The site on the RNase H type-1 domain of the simian immunodeficiency virus Gag-Pol polyprotein poses a mixed chemical problem. Its helices and strand present greasy side chains, interspersed with charged residues and exposed backbone. Covering the nonpolar surface is favorable, but any polar group buried along with it loses its water and needs a new partner.

Target sequence: IQGAETFYVDGSCNRQSREGKAGYVTDRGRDKAKLLEQTTNQQAELEAFYLALADSGPKANIIVDSQYVMGIVAGQPTESESRLVNQIIEEMIKKEAIYVAWVPAHKGIGGNQEVDHLVSQGIR

Starting nanobody (VHH) sequence: QLQLVESGGGLVQAGGSMRLSCAASGSVRSVLGGWHRQAPGKQRELVAAIWNDVLRYDDSVKGRFTISRDNTKNTVYLQMNSLKVEDTAVYYCARKVFDGILKTYWGQGTQVTVSS

The predicted pose of the binder on its target:
């Protein structure tokens, strides 16, 4: 969407400790990282998506490297009704328009590289 | 473009029931269907939403209203039971469609009036 802030989101999880991070970086110089103490990769990816939804305006561009998140946005069946999924629905209801695009991880895409670094520190 | 046709509104006595329908034109799948309402002098507020198998209701309507959908008719329904005077509002259907951009489409609004 022209003129809307672009968020690159990613999440990470250490499978042994169950610690992870969720975060974003934007094309306007904003970033955020949130430590997650009992999480999975999929939950960390959802949390990162939620953070971008919560911190963006009525229109936003959100770049993900998670097919799981893309499936949820496209209306694929979910495993359960969870608080995080409900929070995402609430934020999506508020938005006027959201462009969501998937990019491959670890392929040199600038914003994706930056957010991957941000959420991997101390985790992976 | 998606066009929405709302039906089923009108006047009903308190304690009564009413069913709203929101039919969408075309073959476009919506990922989110919902109903909002706007009472006189108030802001539009969410009443109910259905996202795939996840249902959400405003606390003021839980146990009284039921949202559902029929994908073969591309229609979302709101069954309203035990209606109260404070449910009086214009009810708007909302559908969100994803094709790279998640966009919201609104119905024209249907008046629901609950008399005591």
């Amino acid at each position: 969407i022209q003129g809307a802030e672009t968020f690159y989101v990613d999440g990470s999880c250490n499978r042994q400790s169950r610690e992870g991070k969720a975060g974003y970086v934007t094309d306007r110089g904003r970033d955020k990282a949130k430590l997650l103490e009992q999480t999975t990769n999929q939950q960390a990816e959802l949390e990162a998506f939620y953070l971008a939804l919560a911190d963006s305006g009525p229109k936003a561009n959100i770049i993900v490297d998670s097919q799981y998140v893309m499936g949820i946005v496209a209306g694929q069946p979910t495993e359960s009704e969870s608080r995080l999924v409900n929070q995402i629905i609430e934020e999506m209801i508020k938005k006027e328009a959201i462009y969501v695009a998937w990019v491959p991880a670890h392929k040199g895409i600038g914003g994706n590289q930056e957010v991957d670094h941000l959420v991997s520190q101390g985790i992976r | 473009q998606l066009q929405l046709v709302e039906s089923g509104g009108g006047l009903v006595q308190a304690g009564g029931s009413m069913r709203l329908s929101c039919a969408a034109s075309g073959s476009v799948r919506s990922v989110l269907g919902g109903w909002h309402r706007q009472a006189p002098g108030k802001q539009r507020e969410l009443v109910a939403a259905i996202w795939n198998d996840v249902l959400r209701y405003d606390d003021s309507v839980k146990g009284r209203f039921t949202i559902s959908r029929d994908n073969t008719k591309n229609t979302v329904y709101l069954q309203m039971n035990s209606l109260k005077v404070e449910d009086t509002a214009v009810y708007y259907c909302a559908r969100k469609v994803f094709d790279g951009i998640l966009k919201t489409y609104w119905g024209q609004g249907t008046q629901v009036t609950v008399s005591s």

All structures and outcomes here are computed predictions, with no binding measured. Residues are numbered sequentially along each chain, without an antibody numbering scheme.

At the start, the binder's CDR1 meets target Ala74, Gly75 and Ile93, while CDR2 spans the surface from target Ile72 to Glu90. CDR3 runs alongside the target strand that carries Ile98 and Val100. Each candidate is made from the working design, the best so far, and compared with it.

## Candidate 1: positions 51, 96 and 98

The binder receives valine in place of Trp51, histidine in place of Lys96 and leucine in place of Phe98. Predicted affinity is far lower. Originally, Trp51 covers target Ile72, Val85 and Ile89, Lys96 hydrogen-bonds to the backbone of target Met92 and Lys95, and Phe98 sits among target Met70, Val73, Ala74 and Val100. The variant cannot be placed reliably, and the loss cannot be assigned to one substitution.

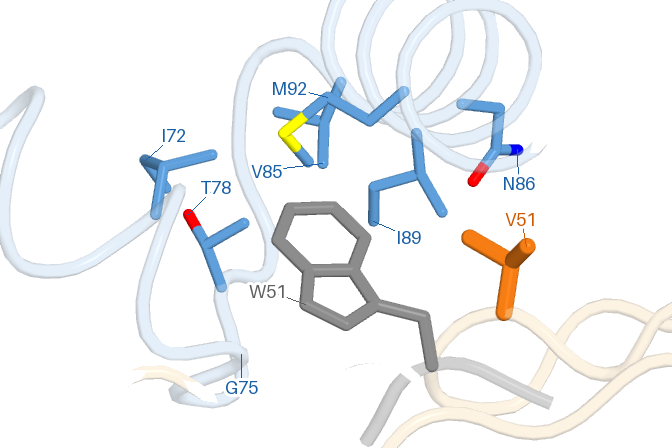
Valine (orange) in place of binder Trp51 (gray), with target residues including Ile72, Val85 and Ile89 in blue. Here and below, any dashes link polar atoms that lie close in one sampled model; the text counts only contacts that most of the models share.

## Candidate 2: position 51

On its own, asparagine in place of Trp51 is predicted to be very harmful. Again no trustworthy binding arrangement emerges. A small polar amide probably cannot cover the hydrocarbon of target Ile72 and Ile89 as the broad indole does. The starting design stays.

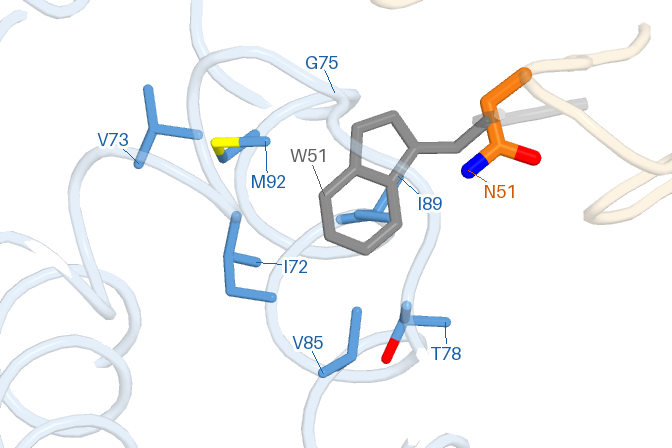
Asparagine in place of binder Trp51, with target Ile72, Val85 and Ile89.

## Candidate 3: position 104

With tyrosine in place of Thr104 in CDR3, predicted affinity is higher, and this becomes the working design. Threonine only grazes target Lys95 and Glu96, whereas tyrosine hydrogen-bonds to the backbone of target Ile93. Its longer reach plausibly explains the gain. Binder Lys103 also meets target Ala97, although binder Trp51 and Lys96 lose contact with target Val85 and Ile93, respectively.

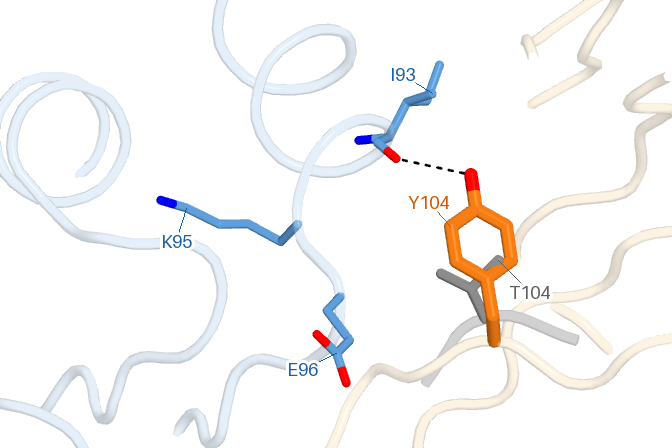
Tyrosine in place of binder Thr104, near target Ile93, Lys95 and Glu96.

## Candidate 4: position 98

Tyrosine in place of Phe98 in CDR3 is predicted to be harmless but brings no gain, so phenylalanine stays. The ring still lies against target Met70, Val73 and Ala74, and exchanges packing against target Val100 for a hydrogen bond to its backbone. That bond may merely repay the cost of stripping water from the hydroxyl.

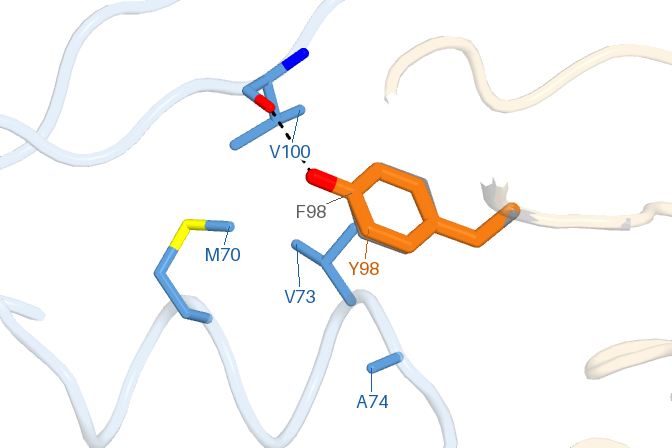
Tyrosine in place of binder Phe98, among target Met70, Val73, Ala74 and Val100.

## Candidate 5: positions 51, 54 and 56

CDR2 takes tyrosine in place of Trp51, isoleucine in place of Val54 and lysine in place of Arg56. Predicted affinity is about the same, and the set is not adopted. Tryptophan in the working design touches target Val73, Ile89 and Met92; tyrosine touches target Ile72, Gly75 and Ile89 and bonds to the Ile72 backbone. Isoleucine preserves the contact with target Ile89, and lysine the salt bridge to target Glu90, so the overall chemistry changes little.

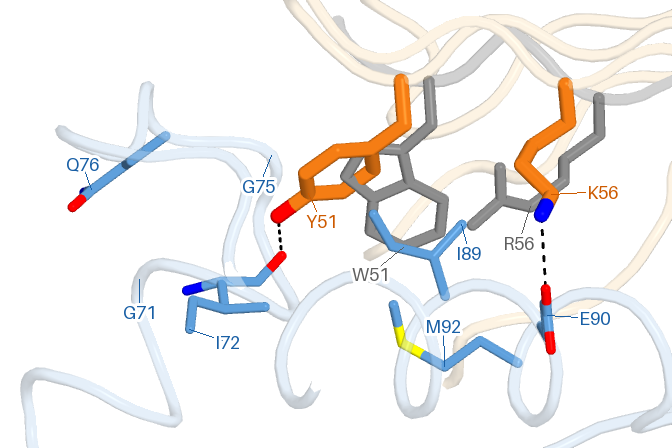
Tyrosine in place of binder Trp51 and lysine in place of Arg56, with target Ile72, Ile89 and Glu90.

## Candidate 6: position 33

Glutamate in place of Gly33 in CDR1 leaves predicted affinity essentially level. Neither residue holds a lasting contact with the target, and small gains and losses at other positions appear to cancel. The working design keeps glycine.

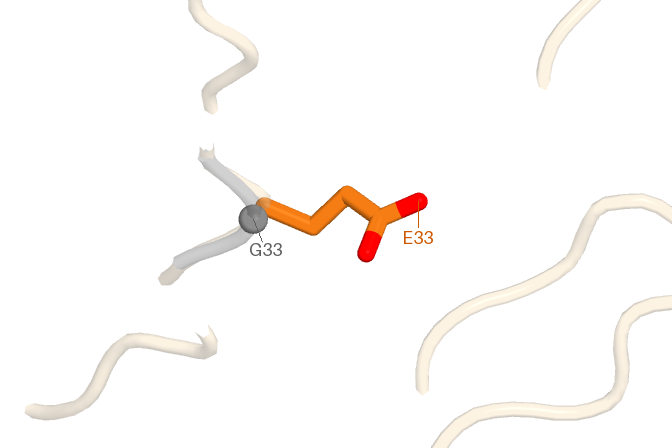
Glutamate in place of binder Gly33, with no target residue close enough to draw.

## Candidate 7: positions 32, 51 and 54

Isoleucine in place of Leu32, tyrosine in place of Trp51 and isoleucine in place of Val54 are together predicted to be helpful, and all are carried forward. In CDR1, Ile32 extends leucine's contact with target Ile93 to target Met92. Tyr51 again bonds to the backbone of target Ile72, while Ile54 only skims target Asn86 and Ile89. Binder Ala49 also joins the cluster around target Ile93. Closer coverage of this helix may explain the gain, though this candidate alone isolates no substitution.

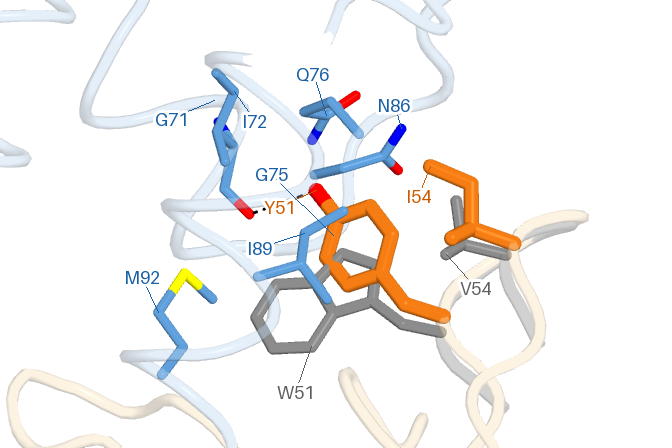
Tyrosine in place of binder Trp51 and isoleucine in place of Val54, with target Ile72, Asn86 and Ile89.

## Candidate 8: positions 29, 96 and 101

This candidate has serine in place of Arg29, serine in place of Lys96 and glycine in place of Ile101. Its predicted affinity is much lower. Arg29 bonds to the backbone of target Ala74 and Gly75, and Lys96 to that of target Met92 and Lys95; neither short serine keeps a stable contact. Glycine gives up most of isoleucine's hold on target Ile1 and Tyr99. The binder shifts and loses its salt bridge to target Glu90, and any of the substitutions could be responsible.

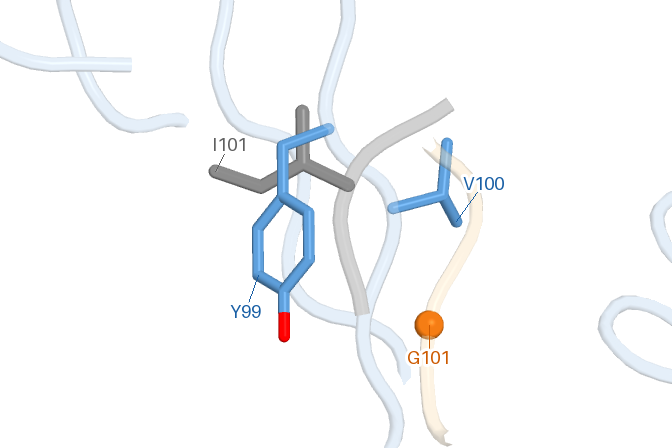
Glycine in place of binder Ile101 near target Tyr99 and Val100, with the old binder overlaid on the new pose.

## Candidate 9: position 54

Threonine in place of Ile54 is predicted to be strongly harmful. Direct contacts do not explain so large an effect, since both residues only brush the target near its Asn86. The damage may be indirect: binder Tyr51 no longer rests against target Ile72, and binder Asn52 loses its bond to the backbone of target Gln76. Isoleucine stays.

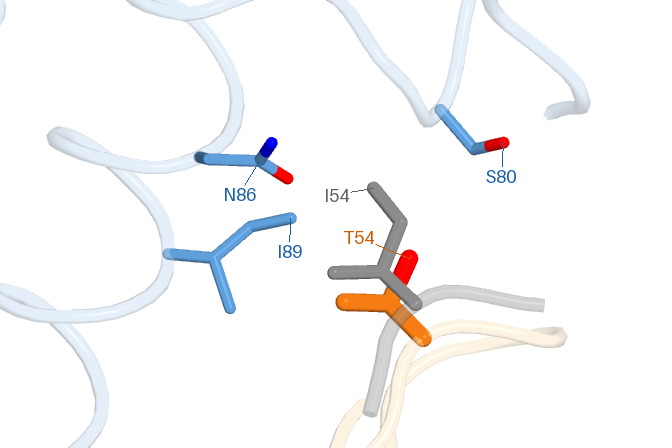
Threonine in place of binder Ile54, with target Ser80, Asn86 and Ile89.

## Candidate 10: position 101

Predicted affinity is lower with phenylalanine in place of Ile101, and it is not kept. Both side chains reach target Ile1 and Tyr99, so the ring finds no new partner. Some packing appears elsewhere, but binder Asn52 loses its bond to target Gln76. The bulkier residue may seat the binder less well, although the contacts leave this uncertain.

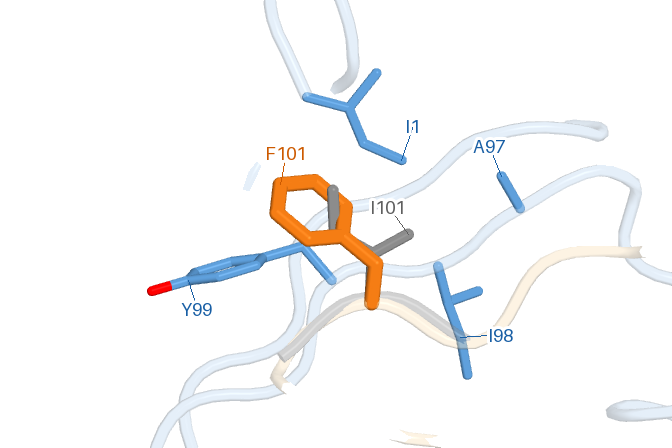
Phenylalanine in place of binder Ile101, beside target Ile1 and Tyr99.

## Candidate 11: position 56

Lysine in place of Arg56 is predicted to be slightly helpful and enters the working design. It keeps the salt bridge to target Glu90, adds a hydrogen bond to target Asn86 and leans against target Ile93. Its slimmer tip may fit this helix face better. The new sequence differs from candidate 5 only at position 32, which suggests that binder Ile32 contributes to the earlier gain.

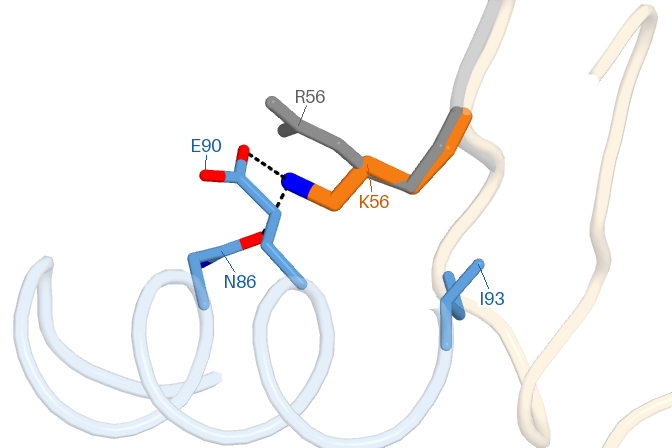
Lysine in place of binder Arg56, with target Asn86, Glu90 and Ile93.

## Candidate 12: position 52

Phenylalanine in place of Asn52 in CDR2 is predicted to be neutral, so asparagine remains. Hydrogen bonds to the backbone of target Gly75 and Gln76 give way to ring contacts with target Pro77 and Ser80, and binder Asp53 gains a bond to that serine. This target loop seems to accept either kind of interaction.

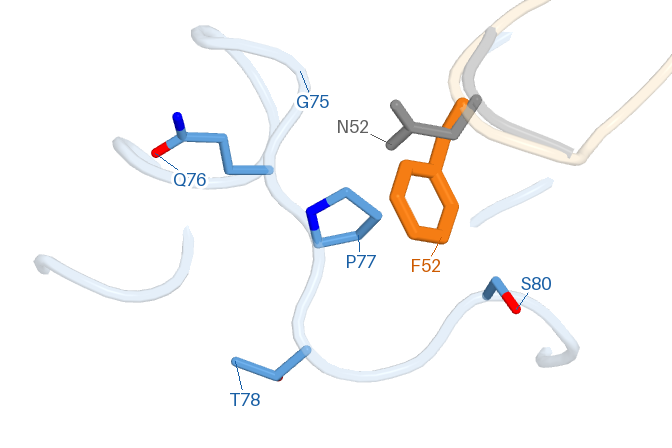
Phenylalanine in place of binder Asn52, along target Gly75, Gln76, Pro77 and Ser80.

## Candidate 13: positions 51, 52 and 96

Combining valine in place of Tyr51, tryptophan in place of Asn52 and alanine in place of Lys96 gives far lower predicted affinity. Valine retains only the contact with target Ile89, while tryptophan takes over much of tyrosine's role, including the bond to target Ile72. Alanine cannot replace lysine's bonds to the target backbone, and the binder shifts. Refilling the aromatic site is apparently insufficient, though the individual effects cannot be separated.

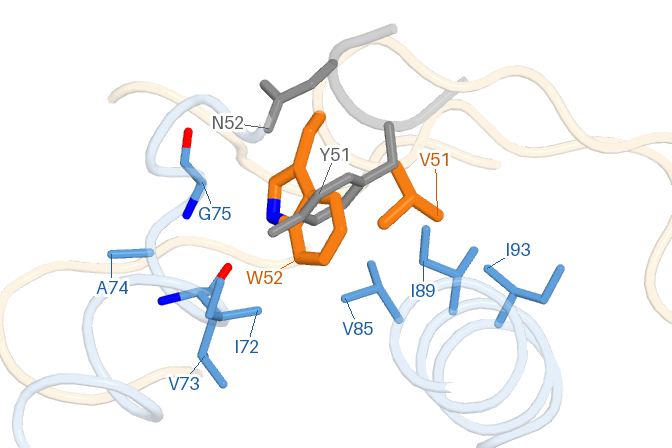
Tryptophan in place of binder Asn52 and valine in place of Tyr51, with target Ile72, Gly75, Val85 and Ile89.

## Candidate 14: position 100

With lysine in place of Gly100 in CDR3, predicted affinity is slightly lower. The main-chain hydrogen bond to target Val100 survives, and the new side chain lies against target Tyr99. No lost contact explains the dip; glycine may permit a loop shape that other residues adopt less easily. It stays in the working design.

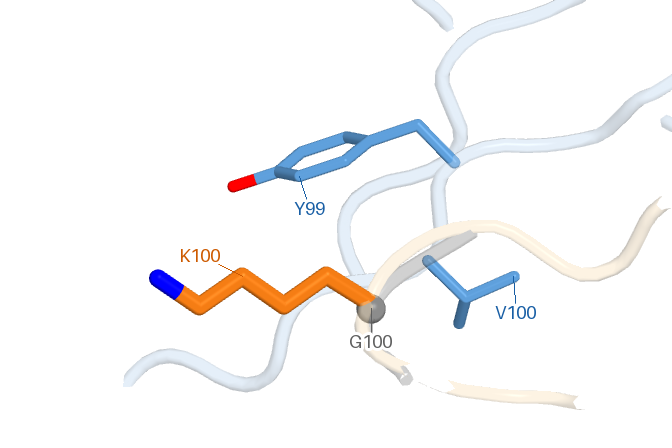
Lysine in place of binder Gly100, beside target Tyr99 and Val100.

## Candidate 15: position 98

Valine in place of Phe98 is predicted to be very harmful. The ring fills the space among target Met70, Val73, Ala74 and Val100, whereas valine scarcely reaches even Val73 and Ala74. Binder Val31 and Tyr51 also lose contacts. Given that tyrosine is tolerated here, the pocket seems to need bulk and reach as well as hydrophobicity.

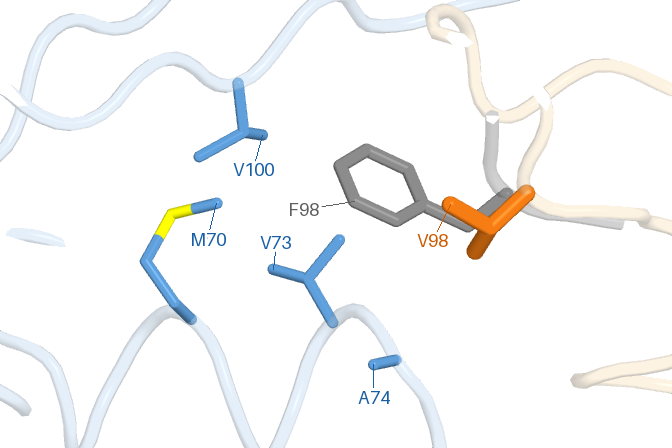
Valine in place of binder Phe98, with target Met70, Val73, Ala74 and Val100.

## Candidate 16: position 96

Tyrosine in place of Lys96 sharply lowers predicted affinity. It keeps a bond to the backbone of target Met92 and touches target Met92 and Ile98, but the bond to target Lys95 disappears and the binder moves. Lysine's flexible, positively charged side chain probably suits the carbonyls exposed at this helix end better than a rigid phenol does.

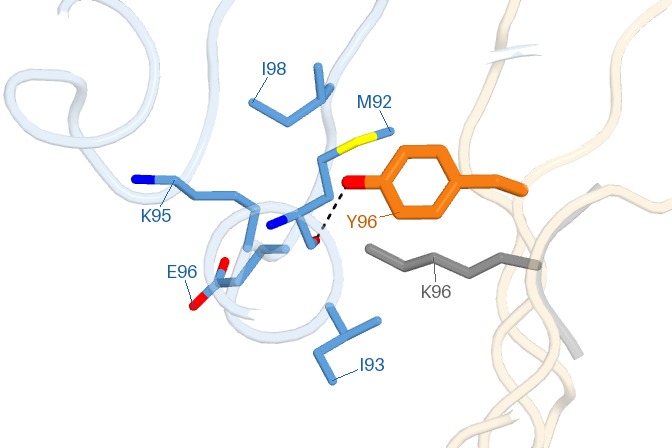
Tyrosine in place of binder Lys96, with target Met92, Lys95 and Ile98.

## Candidate 17: position 96 again

Histidine in place of Lys96 is likewise predicted to be very harmful. It touches target Ile98 but makes none of lysine's backbone bonds. Shorter and usually uncharged, histidine appears to lack the reach and charge that this spot favors. Lysine stays.

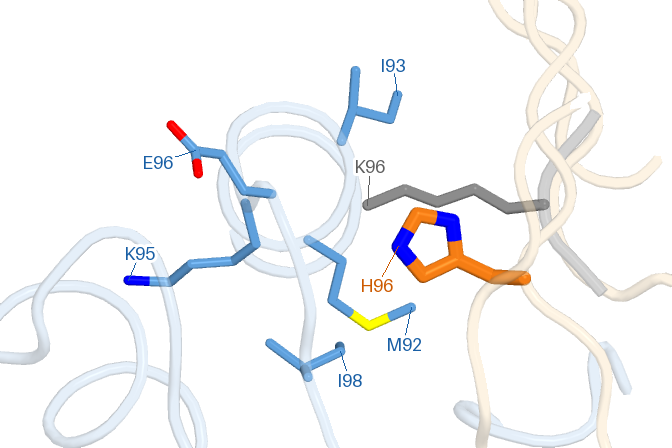
Histidine in place of binder Lys96, with target Met92, Lys95 and Ile98.

## Candidate 18: position 100 again

Tryptophan in place of Gly100 makes predicted affinity far lower and is not adopted. The indole adds contacts with target Tyr99 and Ala101, and the main-chain bond to target Val100 persists, so the contacts do not account for the loss. Strain or crowding in the loop would fit both this result and the milder penalty for lysine.

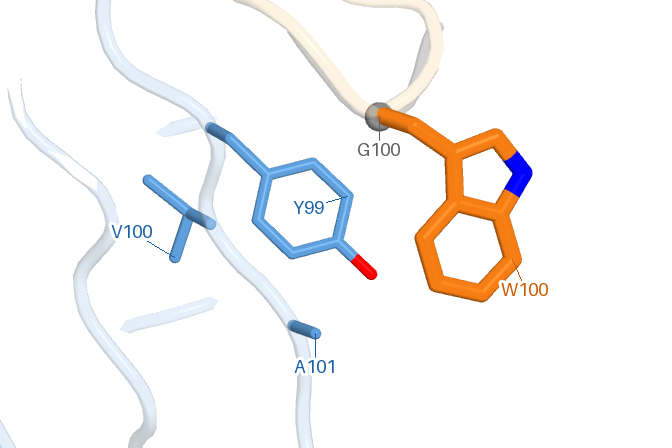
Tryptophan in place of binder Gly100, with target Tyr99, Val100 and Ala101.

## The resulting design

The best design overall is candidate 11, which differs from the start by carrying Ile32, Tyr51, Ile54, Lys56 and Tyr104. Its predicted affinity is far higher than the starting design's, and its interface is modelled with confidence.

Final sequence: QLQLVESGGGLVQAGGSMRLSCAASGSVRSVIGGWHRQAPGKQRELVAAIYNDILKYDDSVKGRFTISRDNTKNTVYLQMNSLKVEDTAVYYCARKVFDGILKYYWGQGTQVTVSS

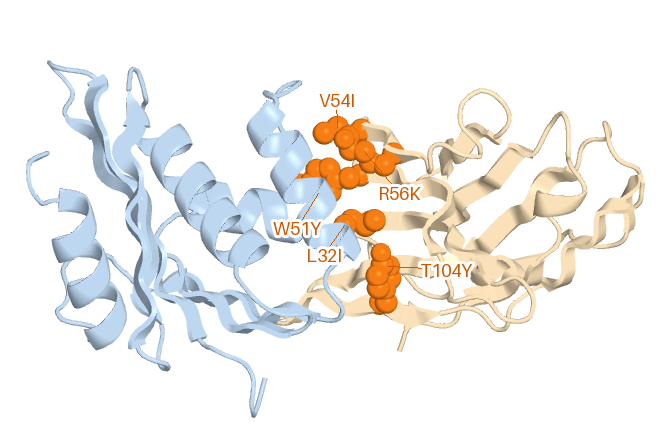
The final complex, with the target pale blue, the binder pale orange and side chains that differ from the start as orange spheres.

## What this target wants

The predictions favor a binder that covers nonpolar patches while supplying hydrogen bonds to exposed backbone. In CDR3, that means lysine at 96 for the backbone of target Met92 and Lys95, an aromatic ring at 98 for the pocket by target Met70, and tyrosine at 104 to reach target Ile93. Binder Gly100 and Leu102 pair with the target strand, with isoleucine preferred to phenylalanine between them.

Across the helices, the predictions favor binder isoleucine at 32, an aromatic residue at 51, a branched nonpolar residue at 54 and a positive charge at 56 opposite target Glu90, with lysine slightly ahead of arginine. Binder positions 33 and 52 tolerate the single substitutions tried. The changes to avoid are shrinking the binder's rings at 51 or 98, replacing Lys96, putting polar threonine at 54 and adding bulk at 100, where extra contacts come with lower predicted affinity.